The target is a putative bacterial pre-16S rRNA nuclease, with the sequence: MKTYLGIDYGKSKIGLAKGTDETRVATPMRILENNEKAIKLLDEIVDINEIDEIVVGYPLSLSGEVGPQAREVDAFIEEVAQAIDKPVNKQDERFSSRSAVSKGDDDASAAALILQTYLERISNN

The starting nanobody, numbered sequentially along its chain, is: QLQLVESGGGLVQAGGSMRLSCAASRNSDVYLMGWHRQAPGKQRELVAKIFDDSTRYADSVKGRFTISRDNTKNTVYLQMNSLKVEDTAVYYCAARDSEPFERYWGQGTQVTVSS

Co-folded model of the target and the binder:
Amino acid sequence: MKTYLGIDYGKSKIGLAKGTDETRVATPMRILENNEKAIKLLDEIVDINEIDEIVVGYPLSLSGEVGPQAREVDAFIEEVAQAIDKPVNKQDERFSSRSAVSKGDDDASAAALILQTYLERISNN
Amino acid sequence: QLQLVESGGGLVQAGGSMRLSCAASRNSDVYLMGWHRQAPGKQRELVAKIFDDSTRYADSVKGRFTISRDNTKNTVYLQMNSLKVEDTAVYYCAARDSEPFERYWGQGTQVTVSS
């Protein structure tokens, strides 16, 4: 059983979700402020939750091009990779469900959707 | 500054039980509370920590020690059962404050397990 952390990166807030490849259910976890402390706090969350792999939503344009938002996520992934010794995977967000936007915890719910999509994808390989 | 006040240490016979308490001076923005210990001649090591609903224990104490938190009192507890002579150490409470983003330590409480 591997435990996964799903991340919805934003300029001001970072949404987190957790799930396993055994249950294949992603659950919203919390929201972090996106400031200079975020990477250190993320590392501690990875440690205490025994996270094996990280999944970050990747906001390609509908045509599949890397735009400014995707480049910001790439920079974030670089910081995570330097600070946290866990695999980081990208999850294409182009075709995500809209159910997360109807909730008050949109950033953490968005992270759960990203992770849910990822867990379903790896189960079909 | 965040202040941590420990209580509950002392002398106990092997096989016995002891409960440590640590109260934080502030109710909010205090997280990743936990316990570390330092035996004579050894480096300080993690015993247990707690954040939200998640806990983590050192392998040497799993099944014997339980960490818990009372958020209404901003207090963390360490219930230590089936104590061994090897558990003899100074036990330090630790917590991470959000501003400044630093780890803070209590002064420590001695736990001595006699055979």

All structures, and every gain, loss or neutral effect described here, are computational estimates rather than measurements.

With R56F in CDR2, the nanobody is predicted to bind less readily, and the starting design remains the reference, the best design so far. Binder R56 forms a salt bridge with target D47 and a hydrogen bond to its backbone. A phenyl ring can supply neither, which may be why the variant cannot be placed reliably on the target.

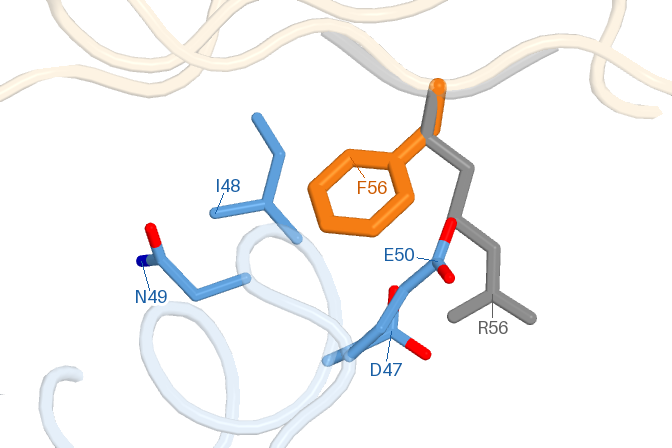
R56F laid onto the earlier pose, with the old side chain in gray, the new one in orange and target D47, I48, N49 and E50 in blue. Each close-up shows one of several predicted models, with close polar atoms joined by dashes; only those that persist from model to model count as bonds in the text.

Next to the reference, the CDR3 variant R96L is predicted to bind far better, and it becomes the new reference. The arginine forms a salt bridge with E44 on a target helix, whereas leucine packs against that glutamate, and binder L32 loses its own contact with it. A compact nonpolar group may fit the aliphatic stem of E44 better than a long charged one, enough to outweigh the lost ion pair.

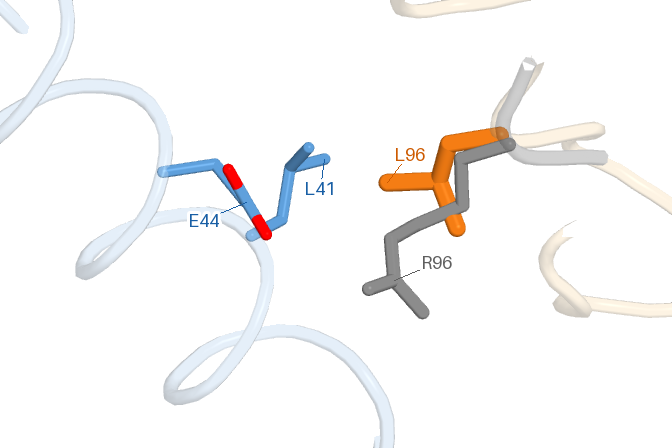
R96L beside target L41 and E44.

R56Y is a probable impairment, and a large one, so it is dropped. In the reference, binder R56 lies against target D47, I48 and E50 while keeping both polar links to D47. Tyrosine retains only the packing on E50. Together with the phenylalanine result, this suggests that the acidic patch prefers a flexible cation to a ring.

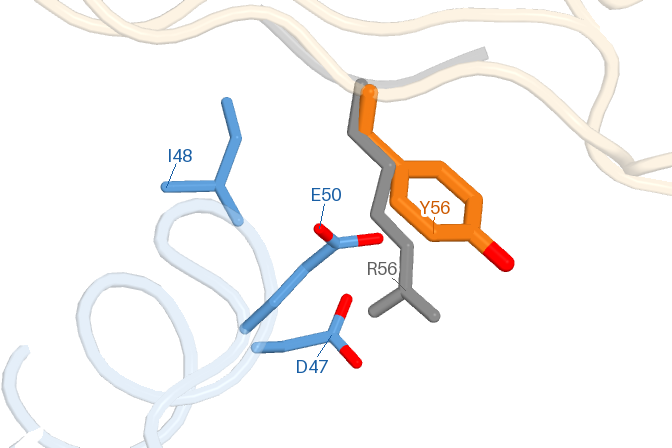
R56Y beside target D47, I48 and E50.

The computed effect of S54H/T55M/F101Y is strongly unfavorable, and the reference stands. Beforehand, binder S54 packs against target I48 and hydrogen bonds to N49, binder T55 grazes I48, and binder F101 rests on target K37, K40 and L41. The variant has no dependable bound arrangement. All three side chains grow, so crowding is plausible, but no single replacement can be blamed.

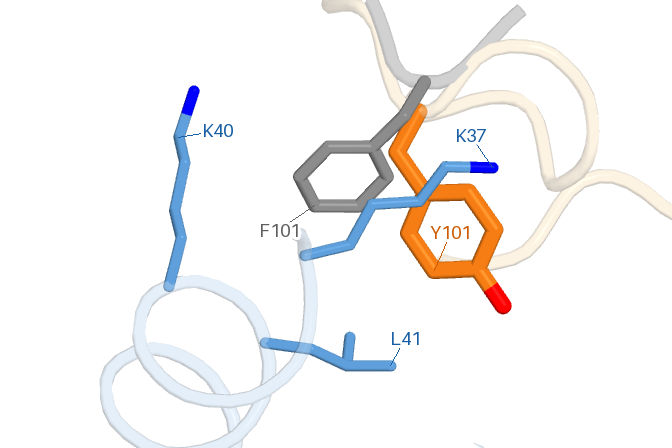
F101Y laid onto the earlier pose, with target K37, K40 and L41.

The F51L/S98T/P100R variant, set against the reference, is a weaker predicted binder and is not kept. In CDR2, F51 spans target R30, L41, I45 and I48, while leucine reaches only I48. In CDR3, T98 hydrogen bonds to target R30 and packs against L41, and the backbone hydrogen bond to target K37 passes from S98 to R100. Binder L32 gains packing on target I48 and binder R56 a salt bridge with target E50, but binder Y31 and E99 lose their contacts with target L41 and K37. The changes are too entangled to assign the loss to one replacement.

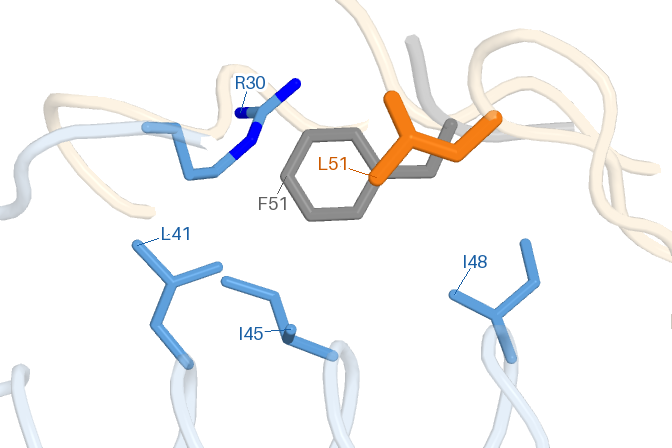
F51L among target R30, L41, I45 and I48.

Carrying P100T, the nanobody is expected to bind less readily, so proline stays. Neither residue makes a lasting contact with the target, yet binder F51 loses its packing on target I48. The effect is presumably indirect, perhaps arising because proline restricts the CDR3 backbone in a way threonine does not.

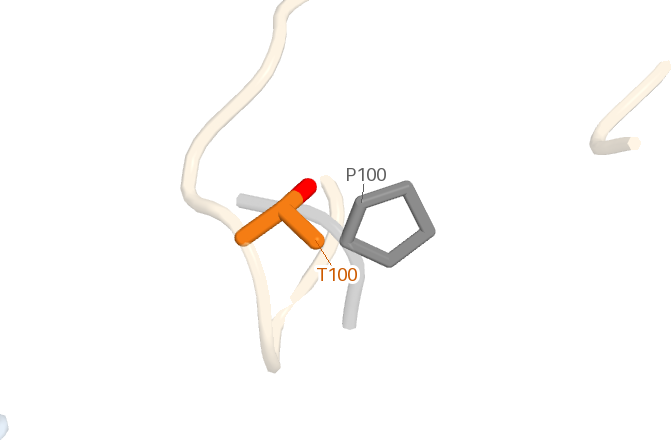
P100T, with the old binder laid onto the new pose and no target residue near enough to draw.

Compared with the reference, F101Q is predicted to bind far worse and is discarded. The binder's phenylalanine lies on target K37, K40 and L41, where the lysine methylene chains and the leucine offer a nonpolar surface. With glutamine, no credible complex emerges, suggesting that a polar amide is a poor cover for this stretch of helix.

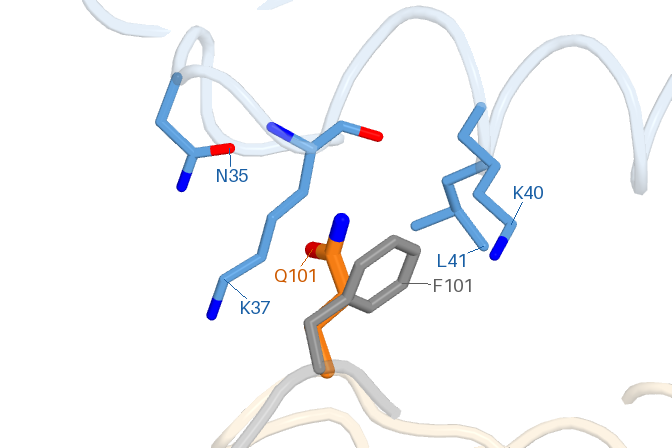
F101Q laid onto the earlier pose, with target N35, K37, K40 and L41.

S28I/P100R brings a large predicted impairment and is set aside. Neither S28 in CDR1 nor P100 in CDR3 touches the target consistently, and the variant's placement is uncertain. The contacts do not explain this result.

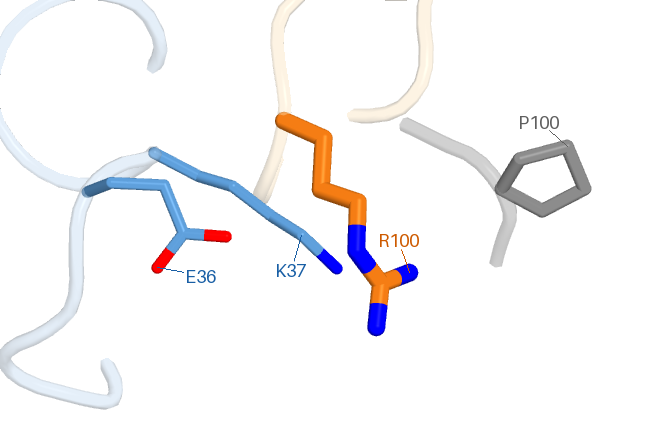
P100R laid onto the earlier pose, with target E36 and K37.

For F51Q, the modelled effect is highly unfavorable, leaving the reference unchanged. The ring of binder F51 bridges R30 on a target strand and the helical residues L41, I45 and I48. The glutamine variant finds no well-defined position, plausibly because this largely hydrophobic surface offers little to repay burying an amide.

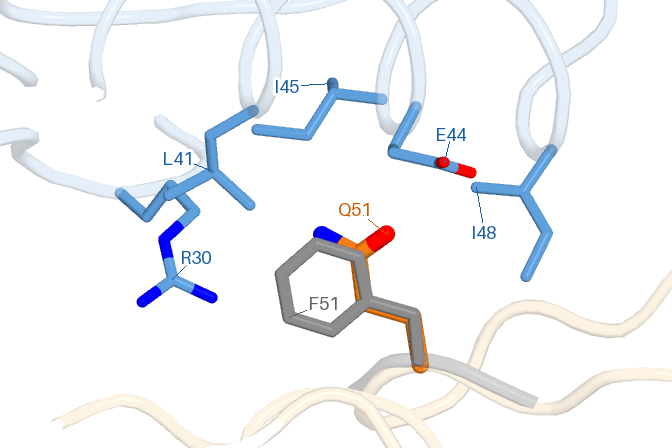
F51Q laid onto the earlier pose, with target R30, L41, E44, I45 and I48.

Set against the reference, R56K/F101M is a stronger predicted binder, and both replacements are carried forward alongside R96L. Binder K56 keeps the salt bridge with target D47 and the packing on I48, though not the arginine's other contacts. Binder M101 covers target K37, K40 and L41 as phenylalanine does, and adds a backbone hydrogen bond to K40. Each replacement preserves the chemistry its site seems to prefer, positive at 56 and nonpolar at 101, but their contributions cannot be separated.

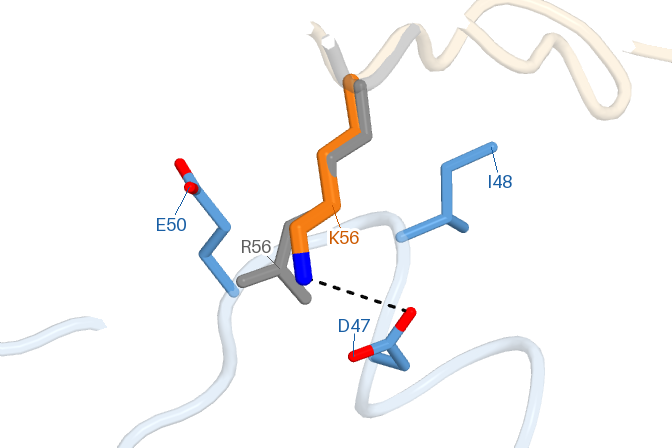
R56K beside target D47, I48 and E50.

With S98T, the nanobody is predicted to bind less readily, and serine is retained. Threonine keeps the backbone hydrogen bond to target K37 and adds packing on L41. Meanwhile binder F51 loses its contact with L41, and binder Y31 gains one with target R30. The added methyl group may compete with the phenyl ring for the same leucine, so that one contact comes at the cost of another.

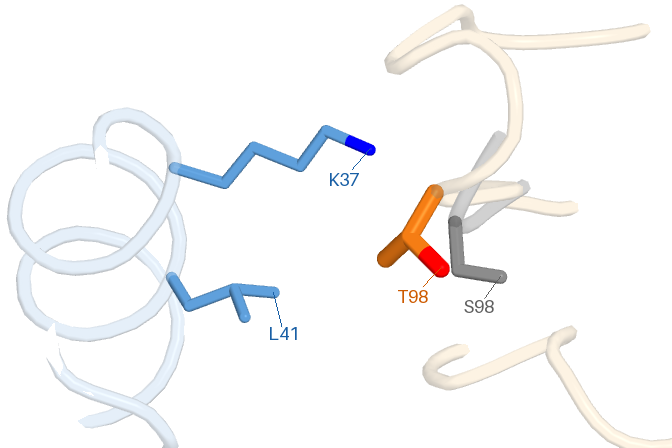
S98T beside target K37 and L41.

Next to the reference, the CDR3 variant R103S is computed to bind far worse and is not adopted. Binder R103 forms a salt bridge with target E44, whereas the short serine makes no persistent contact. Binder L96 also loses E44, and binder S98 and E99 lose their polar links to target K37. New packing by binder Y31 and K56 apparently does not compensate. The arginine may therefore hold much of CDR3 against the helix.

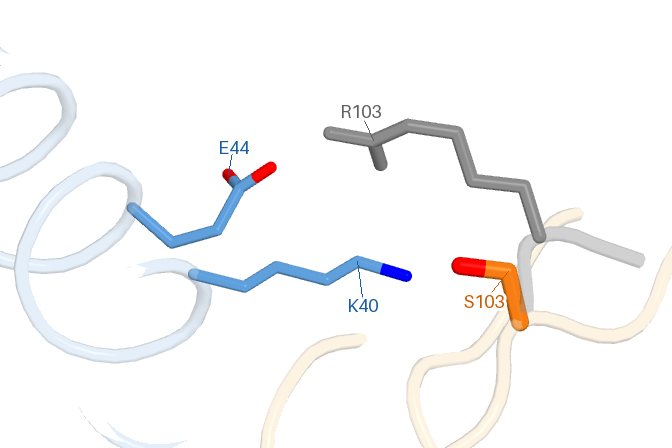
R103S beside target K40 and E44.

K49I/M101T/R103H is expected to impair binding severely, and the reference holds. In CDR2, K49 forms salt bridges with target E44 and D47 and lies against I48. Binder R103 also pairs with E44, and binder M101 covers target K37, K40 and L41. The variant yields no trustworthy pose. Removing two cations from an acidic face is a likely cause, although the smaller, more polar residue at 101 may contribute.

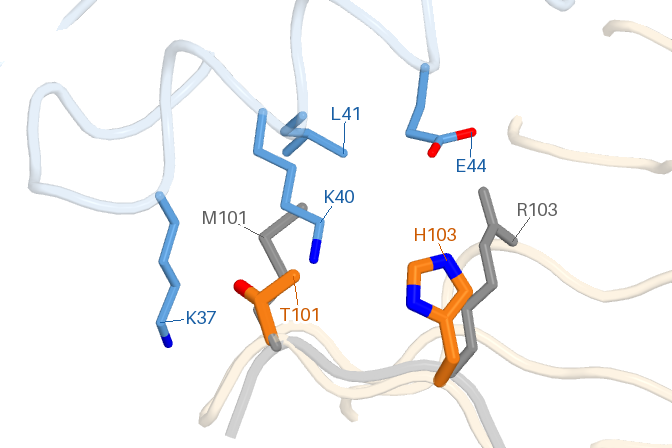
M101T and R103H laid onto the earlier pose, with target K37, K40, L41 and E44.

The predicted effect of F51L/S98T/P100T is favorable, and this variant becomes the reference. Of the phenylalanine's four target partners, L51 keeps only R30. Binder T98 packs against target L41 in place of the serine's backbone bond to K37, and binder T100 brushes K37, where proline has no steady contact. Binder L32 and K56 gain packing on target I48 and D47, while binder Y31 and E99 lose their contacts with target L41 and K37.

S98T and P100T are each unfavorable alone, so the benefit appears to depend on context. A smaller residue at 51 may leave room for T98 on target L41. That cannot be the whole explanation, since F51L/S98T/P100R fares worse than its own reference; the residue at 100, or the intervening R56K/F101M, presumably matters too.

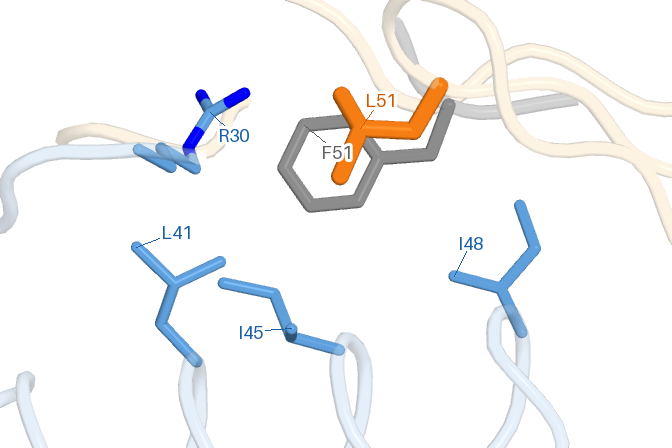
F51L with target R30, L41, I45 and I48.

The L51E/T55S variant is a much weaker predicted binder than the reference and is dropped. Binder E51 turns the packing on target R30 into a salt bridge, and position 55 still only skims target I48. Binder Y31, L32 and E99 gain contacts, but binder K56 and L96 lose their packing on target I48 and E44. A carboxylate beside a hydrophobic patch may cost more than its ion pair returns, though an effect of T55S is not excluded.

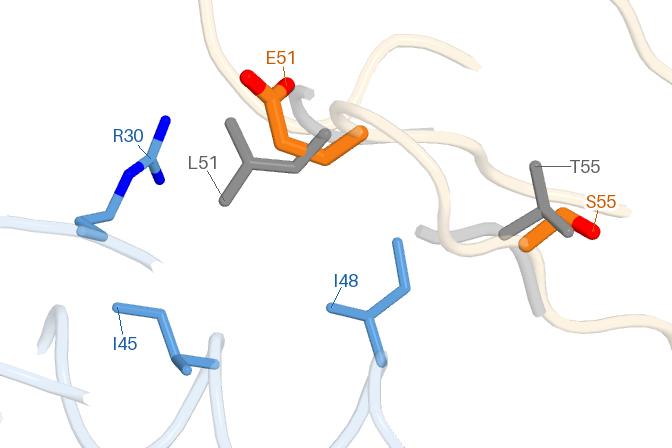
L51E and T55S beside target R30, I45 and I48.

Bearing L51W/S54Y/L96V, the nanobody is predicted to bind far less readily, and none of the three is kept. Binder W51 extends from target R30 to L41, I45 and I48. Binder Y54 lies against target M29, I48 and N49 but lacks the serine's hydrogen bond to N49, and V96 loses the leucine's contact with target E44. Either loss, or strain from two bulky rings, could be responsible. Broader contact evidently does not ensure a better design.

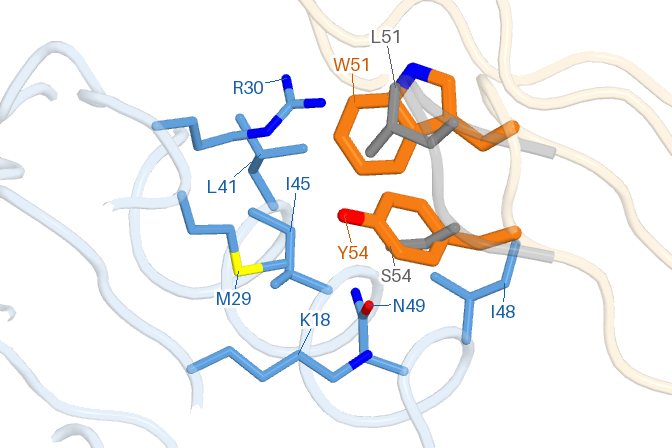
L51W and S54Y among target residues including M29, R30, L41, I45, I48 and N49.

Next to the reference, T100S is predicted to bind about equally well, and threonine stays. Both residues make only glancing contact with target K37, so the threonine methyl group appears to matter little at this edge of the interface.

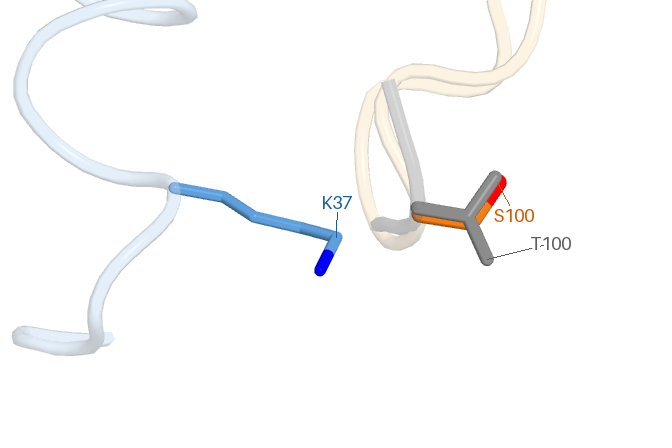
T100S beside target K37.

M101L is a probable impairment and is not retained. Leucine touches target K37, K40 and L41 just as methionine does, and binder L51 even gains packing on target I48. The contacts do not account for the decline, although an unbranched, flexible side chain might follow this surface more closely.

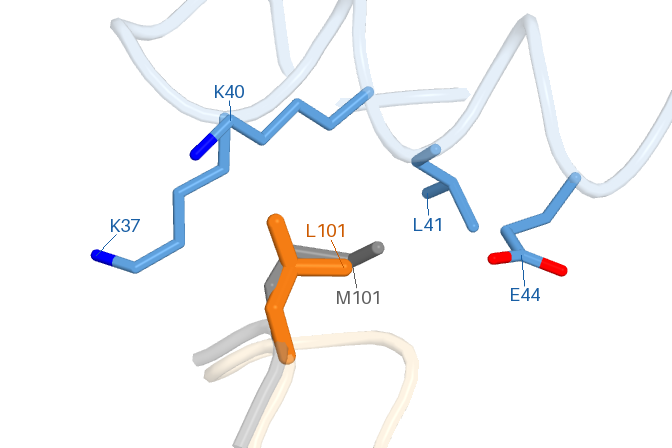
M101L beside target K37, K40, L41 and E44.

The computed effect of K49W is strongly unfavorable, and lysine remains. Binder K49 pairs with both target E44 and D47 while resting on I48, and the tryptophan variant cannot be positioned with confidence. A bulky neutral indole cannot replace those salt bridges, and the result agrees with that of the earlier variant containing K49I.

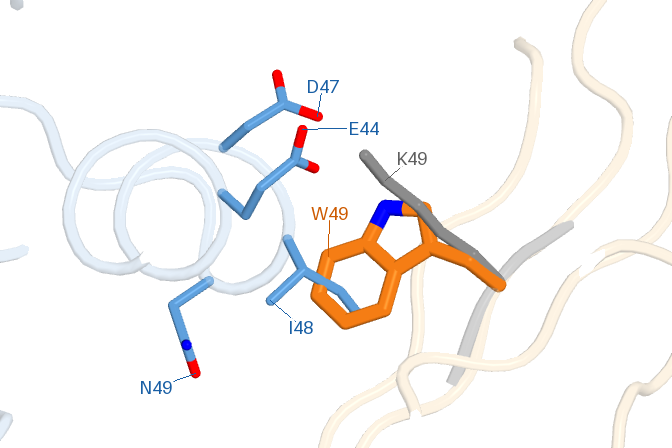
K49W laid onto the earlier pose, with target E44, D47, I48 and N49.

The best design overall carries F51L/R56K/R96L/S98T/P100T/F101M. It is predicted to bind far better than the starting nanobody, and its interface is modelled with confidence. Its sequence is: QLQLVESGGGLVQAGGSMRLSCAASRNSDVYLMGWHRQAPGKQRELVAKILDDSTKYADSVKGRFTISRDNTKNTVYLQMNSLKVEDTAVYYCAALDTETMERYWGQGTQVTVSS

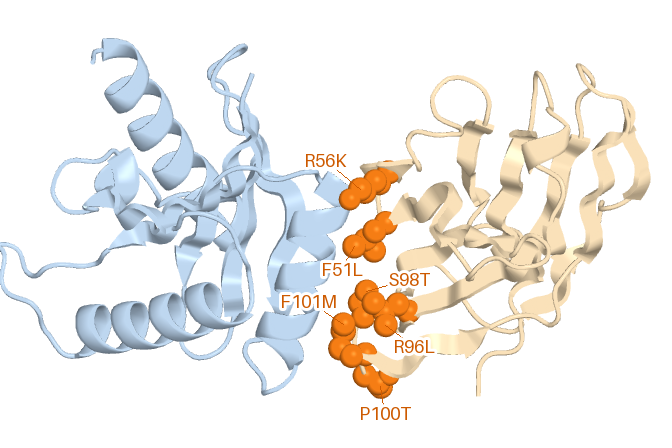
The final complex, with the target in pale blue, the binder in pale orange and the side chains that differ from the start as orange spheres.

Against this target, the predictions favor a binder that meets the acidic helical face with flexible cations: K49 between target E44 and D47, lysine or arginine at 56 on target D47, and R103 on target E44. Around these they favor nonpolar packing, with leucine at binder position 96 against target E44, and methionine in preference to leucine at 101 over target K37, K40 and L41. Binder position 51 suits a hydrophobic residue, with leucine favored only in combination with T98 and T100. Binder D52 pairing with target R30, S54 hydrogen bonding to target N49 and L32 resting on target I48 complete the interface, although none is tested alone. The predictions disfavor aromatic rings at binder positions 49 and 56, polar or acidic side chains at 51, polar ones at 101, and loss of the arginine at 103. They also caution against judging a replacement by its new contacts alone, or apart from its neighbors.